# Fitting a nanobody to an OmpA-like domain

A leucine sits on a surface loop of our target, a bacterial OmpA-like domain-containing protein, and the starting nanobody gathers framework and CDR2 side chains around it. The rest of the site spreads over the target's strands and a helix, mixing greasy residues with charged ones.

The target sequence: MYGIYFDTGQSVIKPESEAAMSEIAKLLKKEAGMKVNVVGHTDNVGGIDSNMKLSQARADAVVQALVGKYGIGANRLKAYGVGPLAPVASNDTEEGKAKNRRVELVKQ

The starting nanobody: QVQLVETGGGLVQPGGSLRLSCTASGFTFIIELATWYRQAPGKQRELVAVIVDAIGLRNYTDSVRGRFTISRDNTKNMVYLQMNSLKPEDTAVYYCNVNHTDSWGQGTQVTVSS

Structure prediction before any mutation:
């Protein structure tokens, strides 16, 4: 499972996540039959409607990058945005919020 | 257009249970993500639960974790919310949503009062 990270309110993939994106693309090319779910998340800052849309936009951005930049077939990728309900770290600290502002790839 | 109909609300005493149902209709689609929200008088709508079966995800806001269970029936385009150990704080109009649609139903009123 790989994590791709975002700044607050942003759906632009951070530069420090490009190495992870490249490794994900290599894995998907090596395992030609592998399909993945791309799951977008937010921290708990902001309104719920905006966070649901933002989490979907983050997942979509990762799919678009894998398809466009790395040539992965779109039929191998499914994007979901789940808002702030699945944190991996505490939303009480900025460090934890930064970890929650993420997209995760989960093998189908 | 997508149409959402919530049912199953009612008046219950603290500690009671209710099962809410959500029917989605209006065109052919697969429910890939479903949510329940609630809105108490004078408060903003809050997200209560989310389910994405394809990734085994069921999760809840902290105030209902352990008491509420979201589920769905793929054969009937139905989404459910089982609410146990109800508290007065759970009093609200409950709404479902599917696939991030902009359409909303009328909701179903849940009132928890002694």

Every structure and binding effect here is inferred by computation, with nothing observed at the bench. Each round mutates the template, meaning the best design so far. Residues are numbered sequentially along each chain, without an antibody numbering scheme.

## Around the target's Met52 and Leu85

What happens when we change the nanobody's Thr35 to Ile, at a CDR1 position that only grazes the target's Met52? Predicted binding is weaker. Ile35 does settle against Met52, so the contacts don't explain the loss, but they show that added packing is no guarantee of a gain. The starting design remains the template.

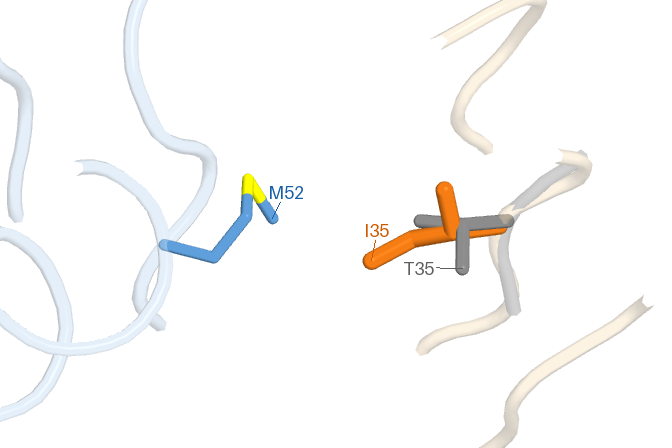
Thr35 to Ile beside the target's Met52, with the old side chain in gray, the new one in orange and the target residue in blue. Dashes in these pictures mark polar contacts in a single prediction; only those that persist from model to model count as bonds in the text.

How about Asn59 to Asp in CDR2, where the asparagine rests on the target's loop residue Leu85 and hydrogen bonds to its backbone? Predicted binding is essentially unchanged, and the template keeps Asn59. Asp59 lacks the hydrogen bond but touches Leu85 and Ala86, suggesting that the bond is either worth little or offset by the new contact.

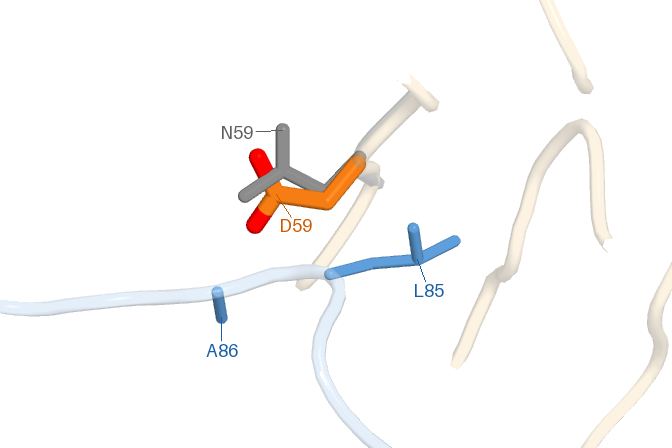
Asn59 to Asp, with the target's Leu85 and Ala86.

What if CDR2 takes Ile55 to Phe, Leu57 to Ile and Asn59 to Ser together? Ile55 lies on the target's strand residues Asn37 and Val39, Leu57 on Val82, and Asn59 on Leu85. The variant scores far below the template and cannot be placed reliably on the target. Altered shapes along CDR2 may spoil the fit, though no single mutation can be blamed.

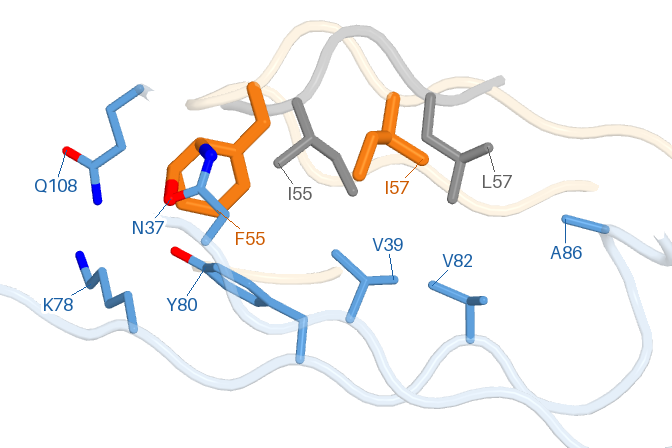
Ile55 to Phe and Leu57 to Ile, with target residues including Asn37, Val39, Tyr80 and Val82.

Does Thr35 to Ser matter, removing a methyl group from the nanobody residue that brushes the target's Met52? It scores about level with the template and is not kept. Ser35 makes no lasting contact with the target, so the threonine's light touch probably contributes little.

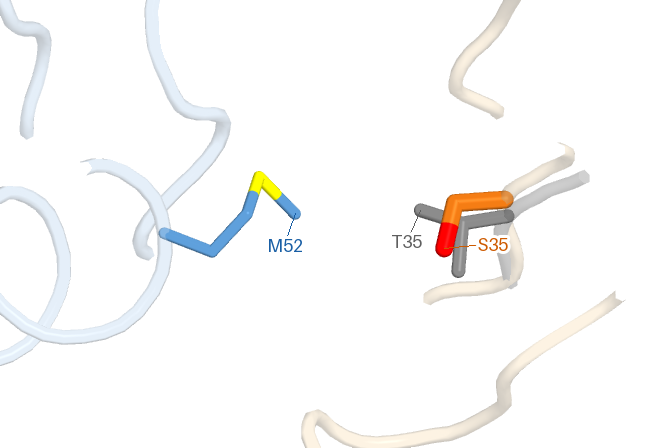
Thr35 to Ser near the target's Met52.

## The strands facing CDR1 and CDR2

What comes of combining Glu32 to Thr, Leu33 to Glu and Leu57 to Ile? In CDR1, Glu32 forms a salt bridge with the target's Lys78 and Leu33 skims Gly81 and Val82, while CDR2's Leu57 leans on Val82. Predicted binding is much weaker, with no dependable model of the complex. Losing a charge pair could be responsible, as could putting a carboxylate near a greasy surface, but this round cannot separate the causes.

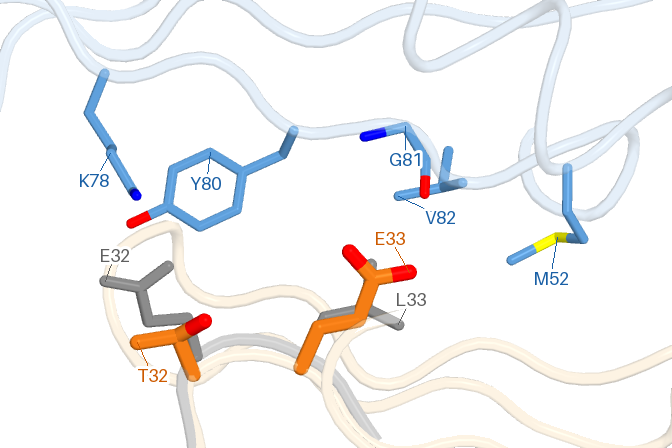
Leu33 to Glu and Glu32 to Thr, with the target's Met52, Lys78, Tyr80, Gly81 and Val82.

And Phe29 to Ser with Ile55 to Leu and Asn59 to Phe? Phe29 in CDR1 has no steady partner, Ile55 covers the target's Asn37 and Val39, and Asn59 holds Leu85 through packing and a backbone hydrogen bond. Predicted binding is improved, and all three mutations enter the template.

Leu55 keeps the strand contacts and adds the target's Tyr80, while Phe59 lies against Leu85 without the hydrogen bond. Over in CDR3, Asp102 gains a salt bridge with the target's Lys53. Better hydrophobic coverage is a plausible reason for the gain, but the credit belongs to the set.

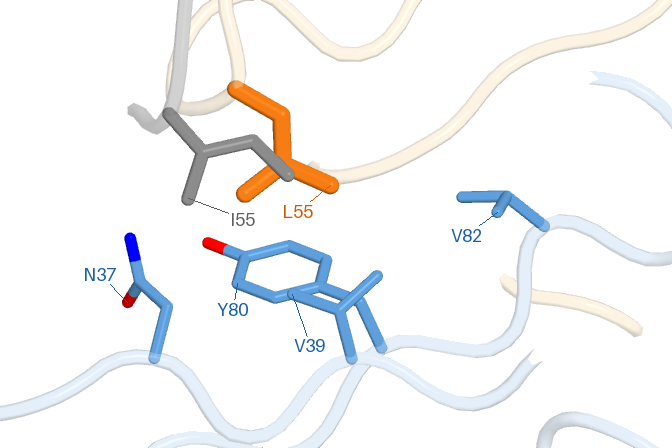
Ile55 to Leu, with the target's Asn37, Val39, Tyr80 and Val82.

What does Glu32 to Pro do alone, given that the glutamate both lies along the target's Lys78 and pairs with its charge? It is expected to hurt badly, and no clear binding arrangement emerges. Proline removes the charge and also constrains the backbone, so the cost may reflect the missing salt bridge, a distorted CDR1 or both.

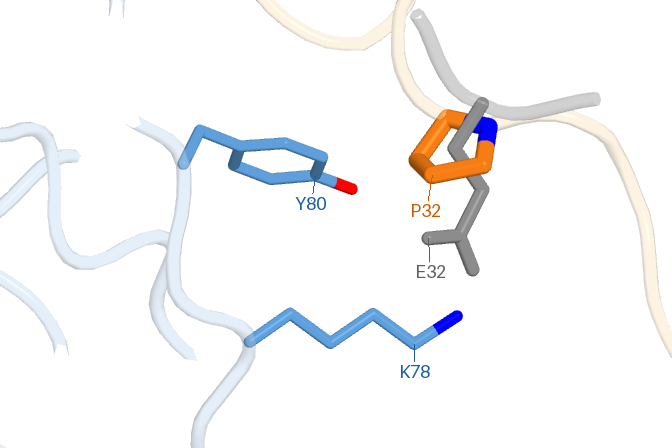
Glu32 to Pro near the target's Lys78 and Tyr80.

## The target's loop and helix

How does Phe59 to Met fare, replacing the ring on the target's Leu85 with a flexible chain? Predicted binding is about the same, so Phe59 stays. Met59 reaches Val82 and Ala86 as well as Leu85. This loop appears to accept either hydrophobic shape, and the wider reach brings no clear advantage.

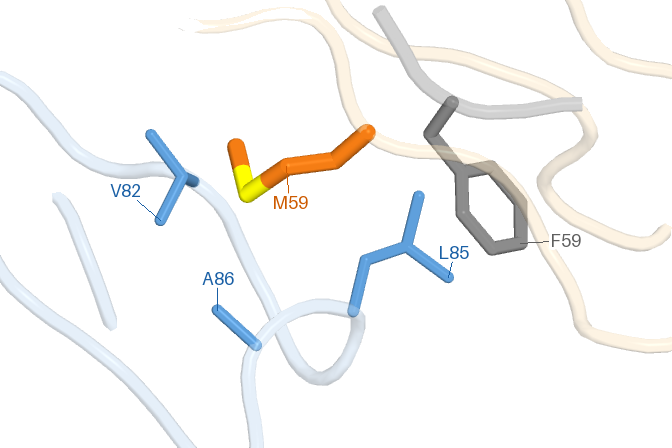
Phe59 to Met, with the target's Val82, Leu85 and Ala86.

Does length matter in Asp102 to Glu, at the CDR3 salt bridge to Lys53 on the target's helix? The variant scores alongside the template, which retains Asp102. Glu102 makes the same bridge, probably because a flexible lysine can meet either acid.

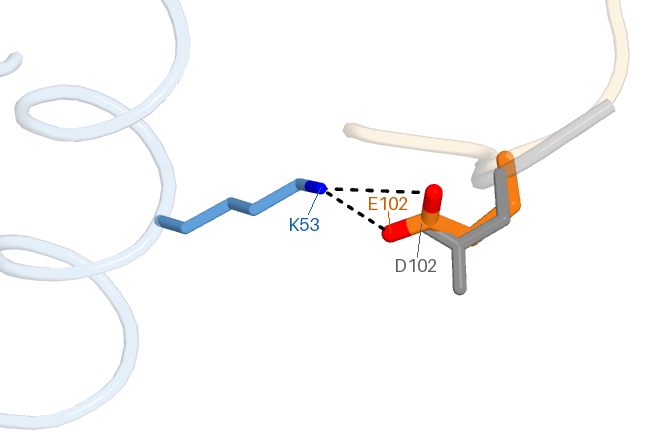
Asp102 to Glu beside the target's Lys53.

What about Val50 to Asp, Phe59 to Tyr and Asp102 to Ala? CDR2's Val50 and Phe59 both contact the target's Leu85, and Asp102 pairs with Lys53. Predicted binding is sharply reduced, and the nanobody's placement becomes uncertain. Burying a charge beside a leucine is generally costly, and alanine cannot form a salt bridge, so several explanations are open.

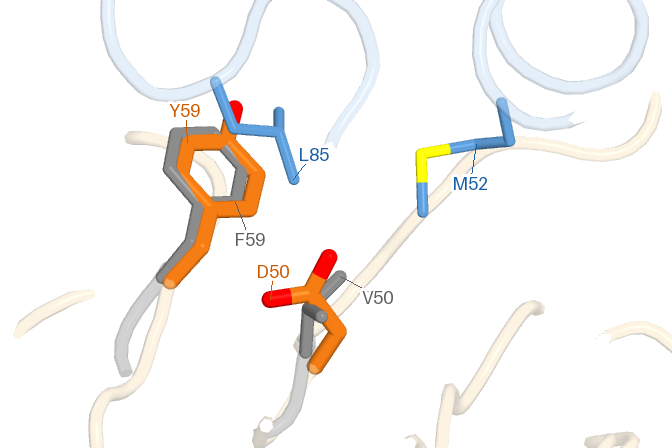
Phe59 to Tyr and Val50 to Asp, laid onto the earlier design's pose, with the target's Met52 and Leu85.

Where do Leu33 to Ser, Leu57 to Ile and His100 to Leu take us? In this template, Leu33 touches the target's Met52 and Leu57 touches Val82. CDR3's His100 nestles against the target's Met52 and Gln56, hydrogen bonding to Gln56 and the backbone of Gly81.

The combination scores far below the template, with no trustworthy pose. A leucine side chain cannot supply histidine's hydrogen bonds, and serine offers Met52 little nonpolar surface. Either change could contribute.

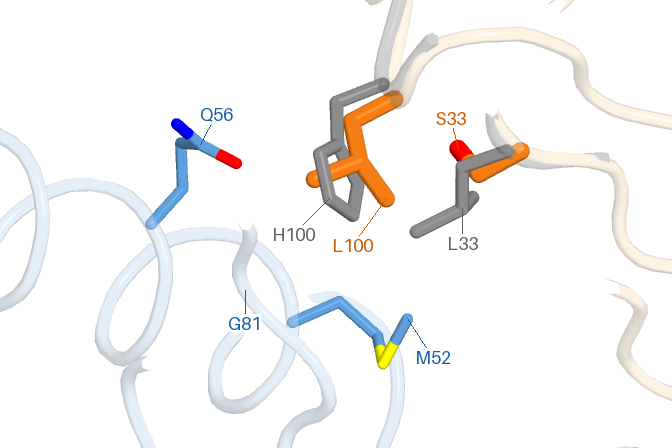
His100 to Leu and Leu33 to Ser, with the target's Met52, Gln56 and Gly81.

What follows from Val50 to Pro, Val52 to Asp and Phe59 to Tyr, all in CDR2? Val52 sits on the target's Tyr80, and the other two sit on Leu85. Predicted binding is far weaker, and the complex is too uncertain to read contacts from. Proline may disturb the backbone, and aspartate may be a poor partner for an aromatic ring, but neither is tested alone.

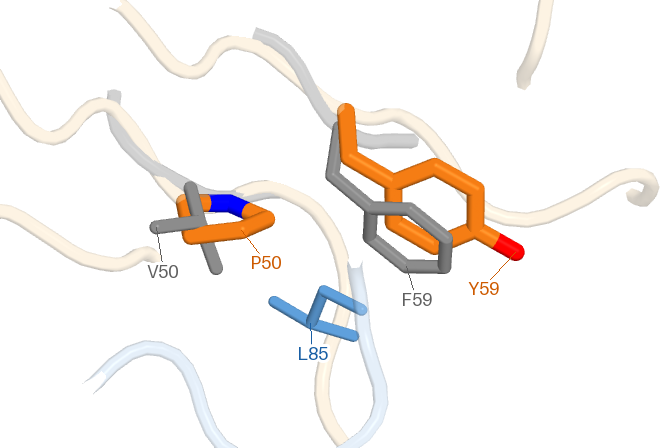
Phe59 to Tyr and Val50 to Pro, overlaid on the earlier design's pose beside the target's Leu85.

What if the only mutation is Val50 to Tyr, putting a ring where a small side chain meets the target's Leu85? Predicted binding is greatly reduced, with no convincing placement on the target. This time the loss belongs to one position. Tyrosine is probably too bulky and rigid for the space, or its hydroxyl may be buried without a partner.

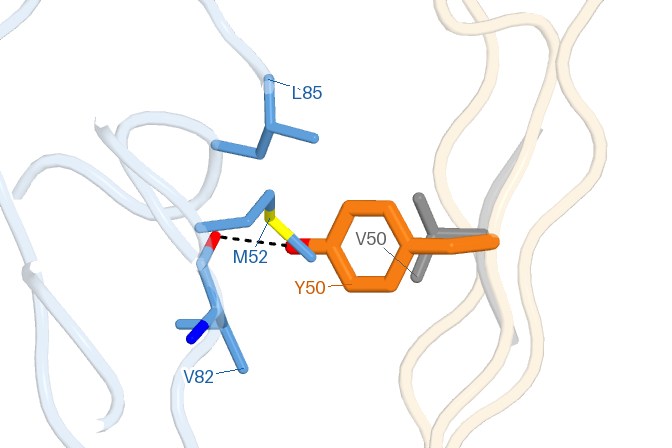
Val50 to Tyr, with the target's Met52, Val82 and Leu85.

How does the design respond to Leu57 to Gly, His100 to Thr and Asp102 to Asn? Leu57 covers the target's Val82, His100 engages Met52, Gln56 and Gly81, and Asp102 bridges to Lys53. The set is expected to hurt severely and yields no reliable complex. It strips away a hydrophobic side chain, a hydrogen-bonding ring and a charge at once, any of which might matter.

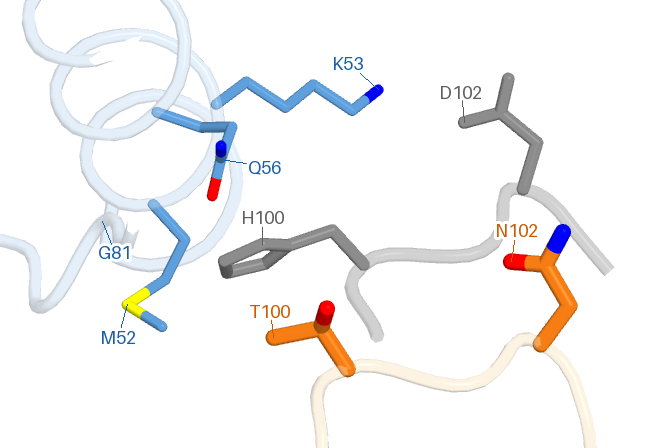
His100 to Thr and Asp102 to Asn, with the target's Met52, Lys53, Gln56 and Gly81.

## Along CDR2, from strands to loop

What is the effect of Val52 to Thr, Leu57 to Phe and Asp102 to Ser, whose original side chains meet the target's Tyr80, Val82 and Lys53, respectively? The variant scores far below the template, and its binding geometry is unresolved. A hydroxyl beside Tyr80 and the loss of the acid facing Lys53 are plausible costs, though a joint result is no verdict on each mutation.

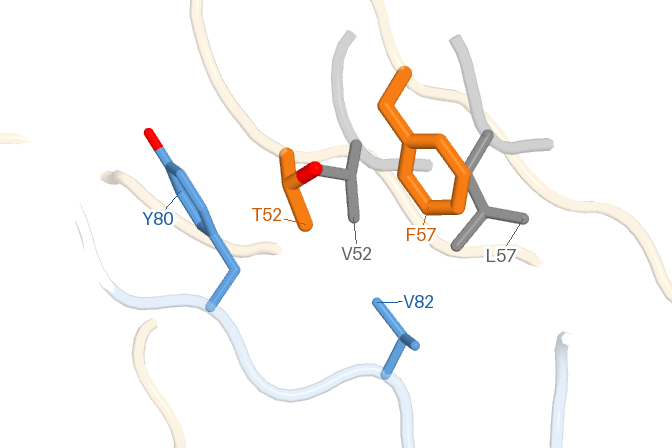
Leu57 to Phe and Val52 to Thr, with the target's Tyr80 and Val82.

How does Leu55 to Phe play out, where the leucine spans the target's Asn37, Val39 and Tyr80? Predicted binding is much weaker. Of those partners, Phe55 keeps only Val39. Since both isoleucine and leucine cover more of this patch, the strands seem to suit a branched aliphatic side chain better than a broad, flat ring.

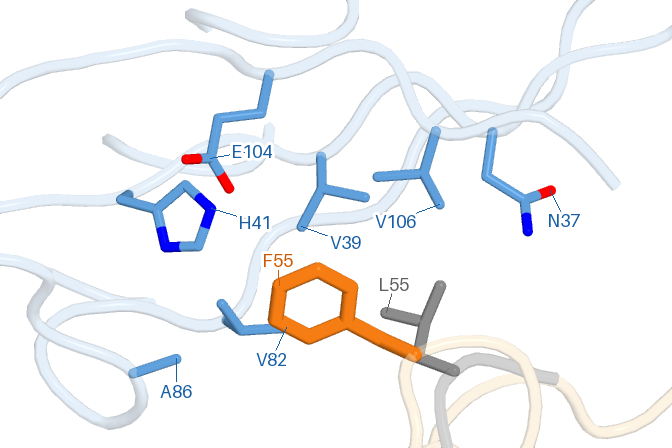
Leu55 to Phe, with target residues including Asn37, Val39 and Val82.

What about Leu57 to Phe by itself, at the contact with the target's Val82? Predicted binding is stronger, and this becomes the template. Phe57 touches both Val82 and Leu85, so the ring probably covers the greasy loop more fully. The same mutation appears alongside Val52 to Thr and Asp102 to Ser above, which suggests that the loss there comes from those companions or from the combination.

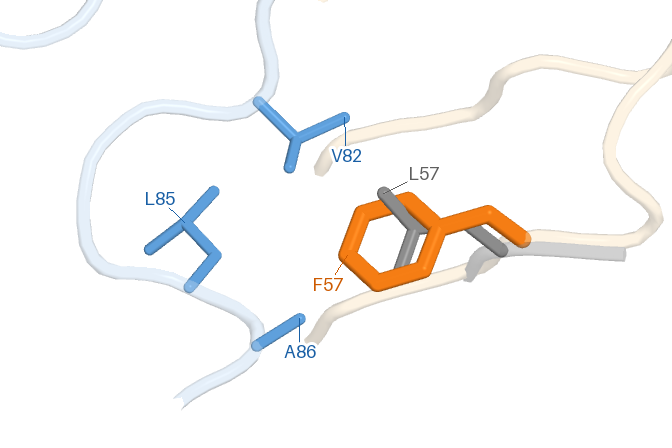
Leu57 to Phe, with the target's Val82, Leu85 and Ala86.

And Val50 to Met, where the valine reaches only the target's Leu85? The variant scores above the template and replaces it. Met50 contacts the target's Met52, Val82 and Leu85, linking helix and loop. A slender, flexible chain can probably thread into space that tyrosine cannot use.

The framework contacts shift too. The nanobody's Leu47 now meets the target's Met52, and its Tyr37 gives up a hydrogen bond to the target's Asp49 while coming to rest on Ile48.

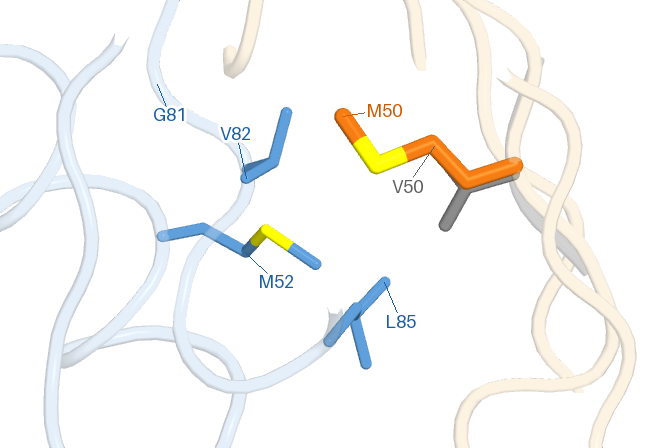
Val50 to Met, with the target's Met52, Gly81, Val82 and Leu85.

## The whole interface

The best design carries Phe29 to Ser, Val50 to Met, Ile55 to Leu, Leu57 to Phe and Asn59 to Phe. Its predicted binding is far stronger than the starting nanobody's, and its interface is modelled with confidence.

Its sequence: QVQLVETGGGLVQPGGSLRLSCTASGFTSIIELATWYRQAPGKQRELVAMIVDALGFRFYTDSVRGRFTISRDNTKNMVYLQMNSLKPEDTAVYYCNVNHTDSWGQGTQVTVSS

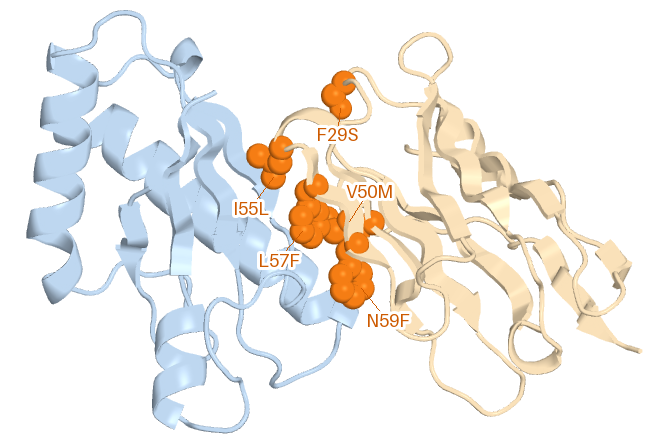
The final complex, with the target in pale blue, the nanobody in pale orange and the side chains that differ from the start as orange spheres.

The predictions favor a hydrophobic CDR2 with shapes matched to each patch. Against the target's loop, that means flexible methionine at nanobody position 50, phenylalanine at 57 over Val82, and phenylalanine or methionine at 59 over Leu85. On the strands, the nanobody's Val52, Ala54 and Leu55 gather around the target's Tyr80, with Leu55 also covering Asn37 and Val39. Framework residues Tyr37 and Leu47 extend this surface onto the helix.

Polar contacts complete the modelled interface. The nanobody's Glu32 pairs with the target's Lys78, its Arg45 with Asp49, and its Asp102 with Lys53, where glutamate does about as well. Its His100 lies against the helix and hydrogen bonds to the backbone of Gly81. These look worth preserving, although Arg45 is never varied, and the histidine and the charge at 102 are only removed alongside other mutations.

The clearest things to avoid in the nanobody are proline at 32, tyrosine at 50, phenylalanine at 55 and, less severely, isoleucine at 35. Combinations that put polar side chains at 50 or 52 also fare poorly. Above all, the predictions favor choosing hydrophobic shape position by position: branched at 55, aromatic at 57, and long and flexible at 50.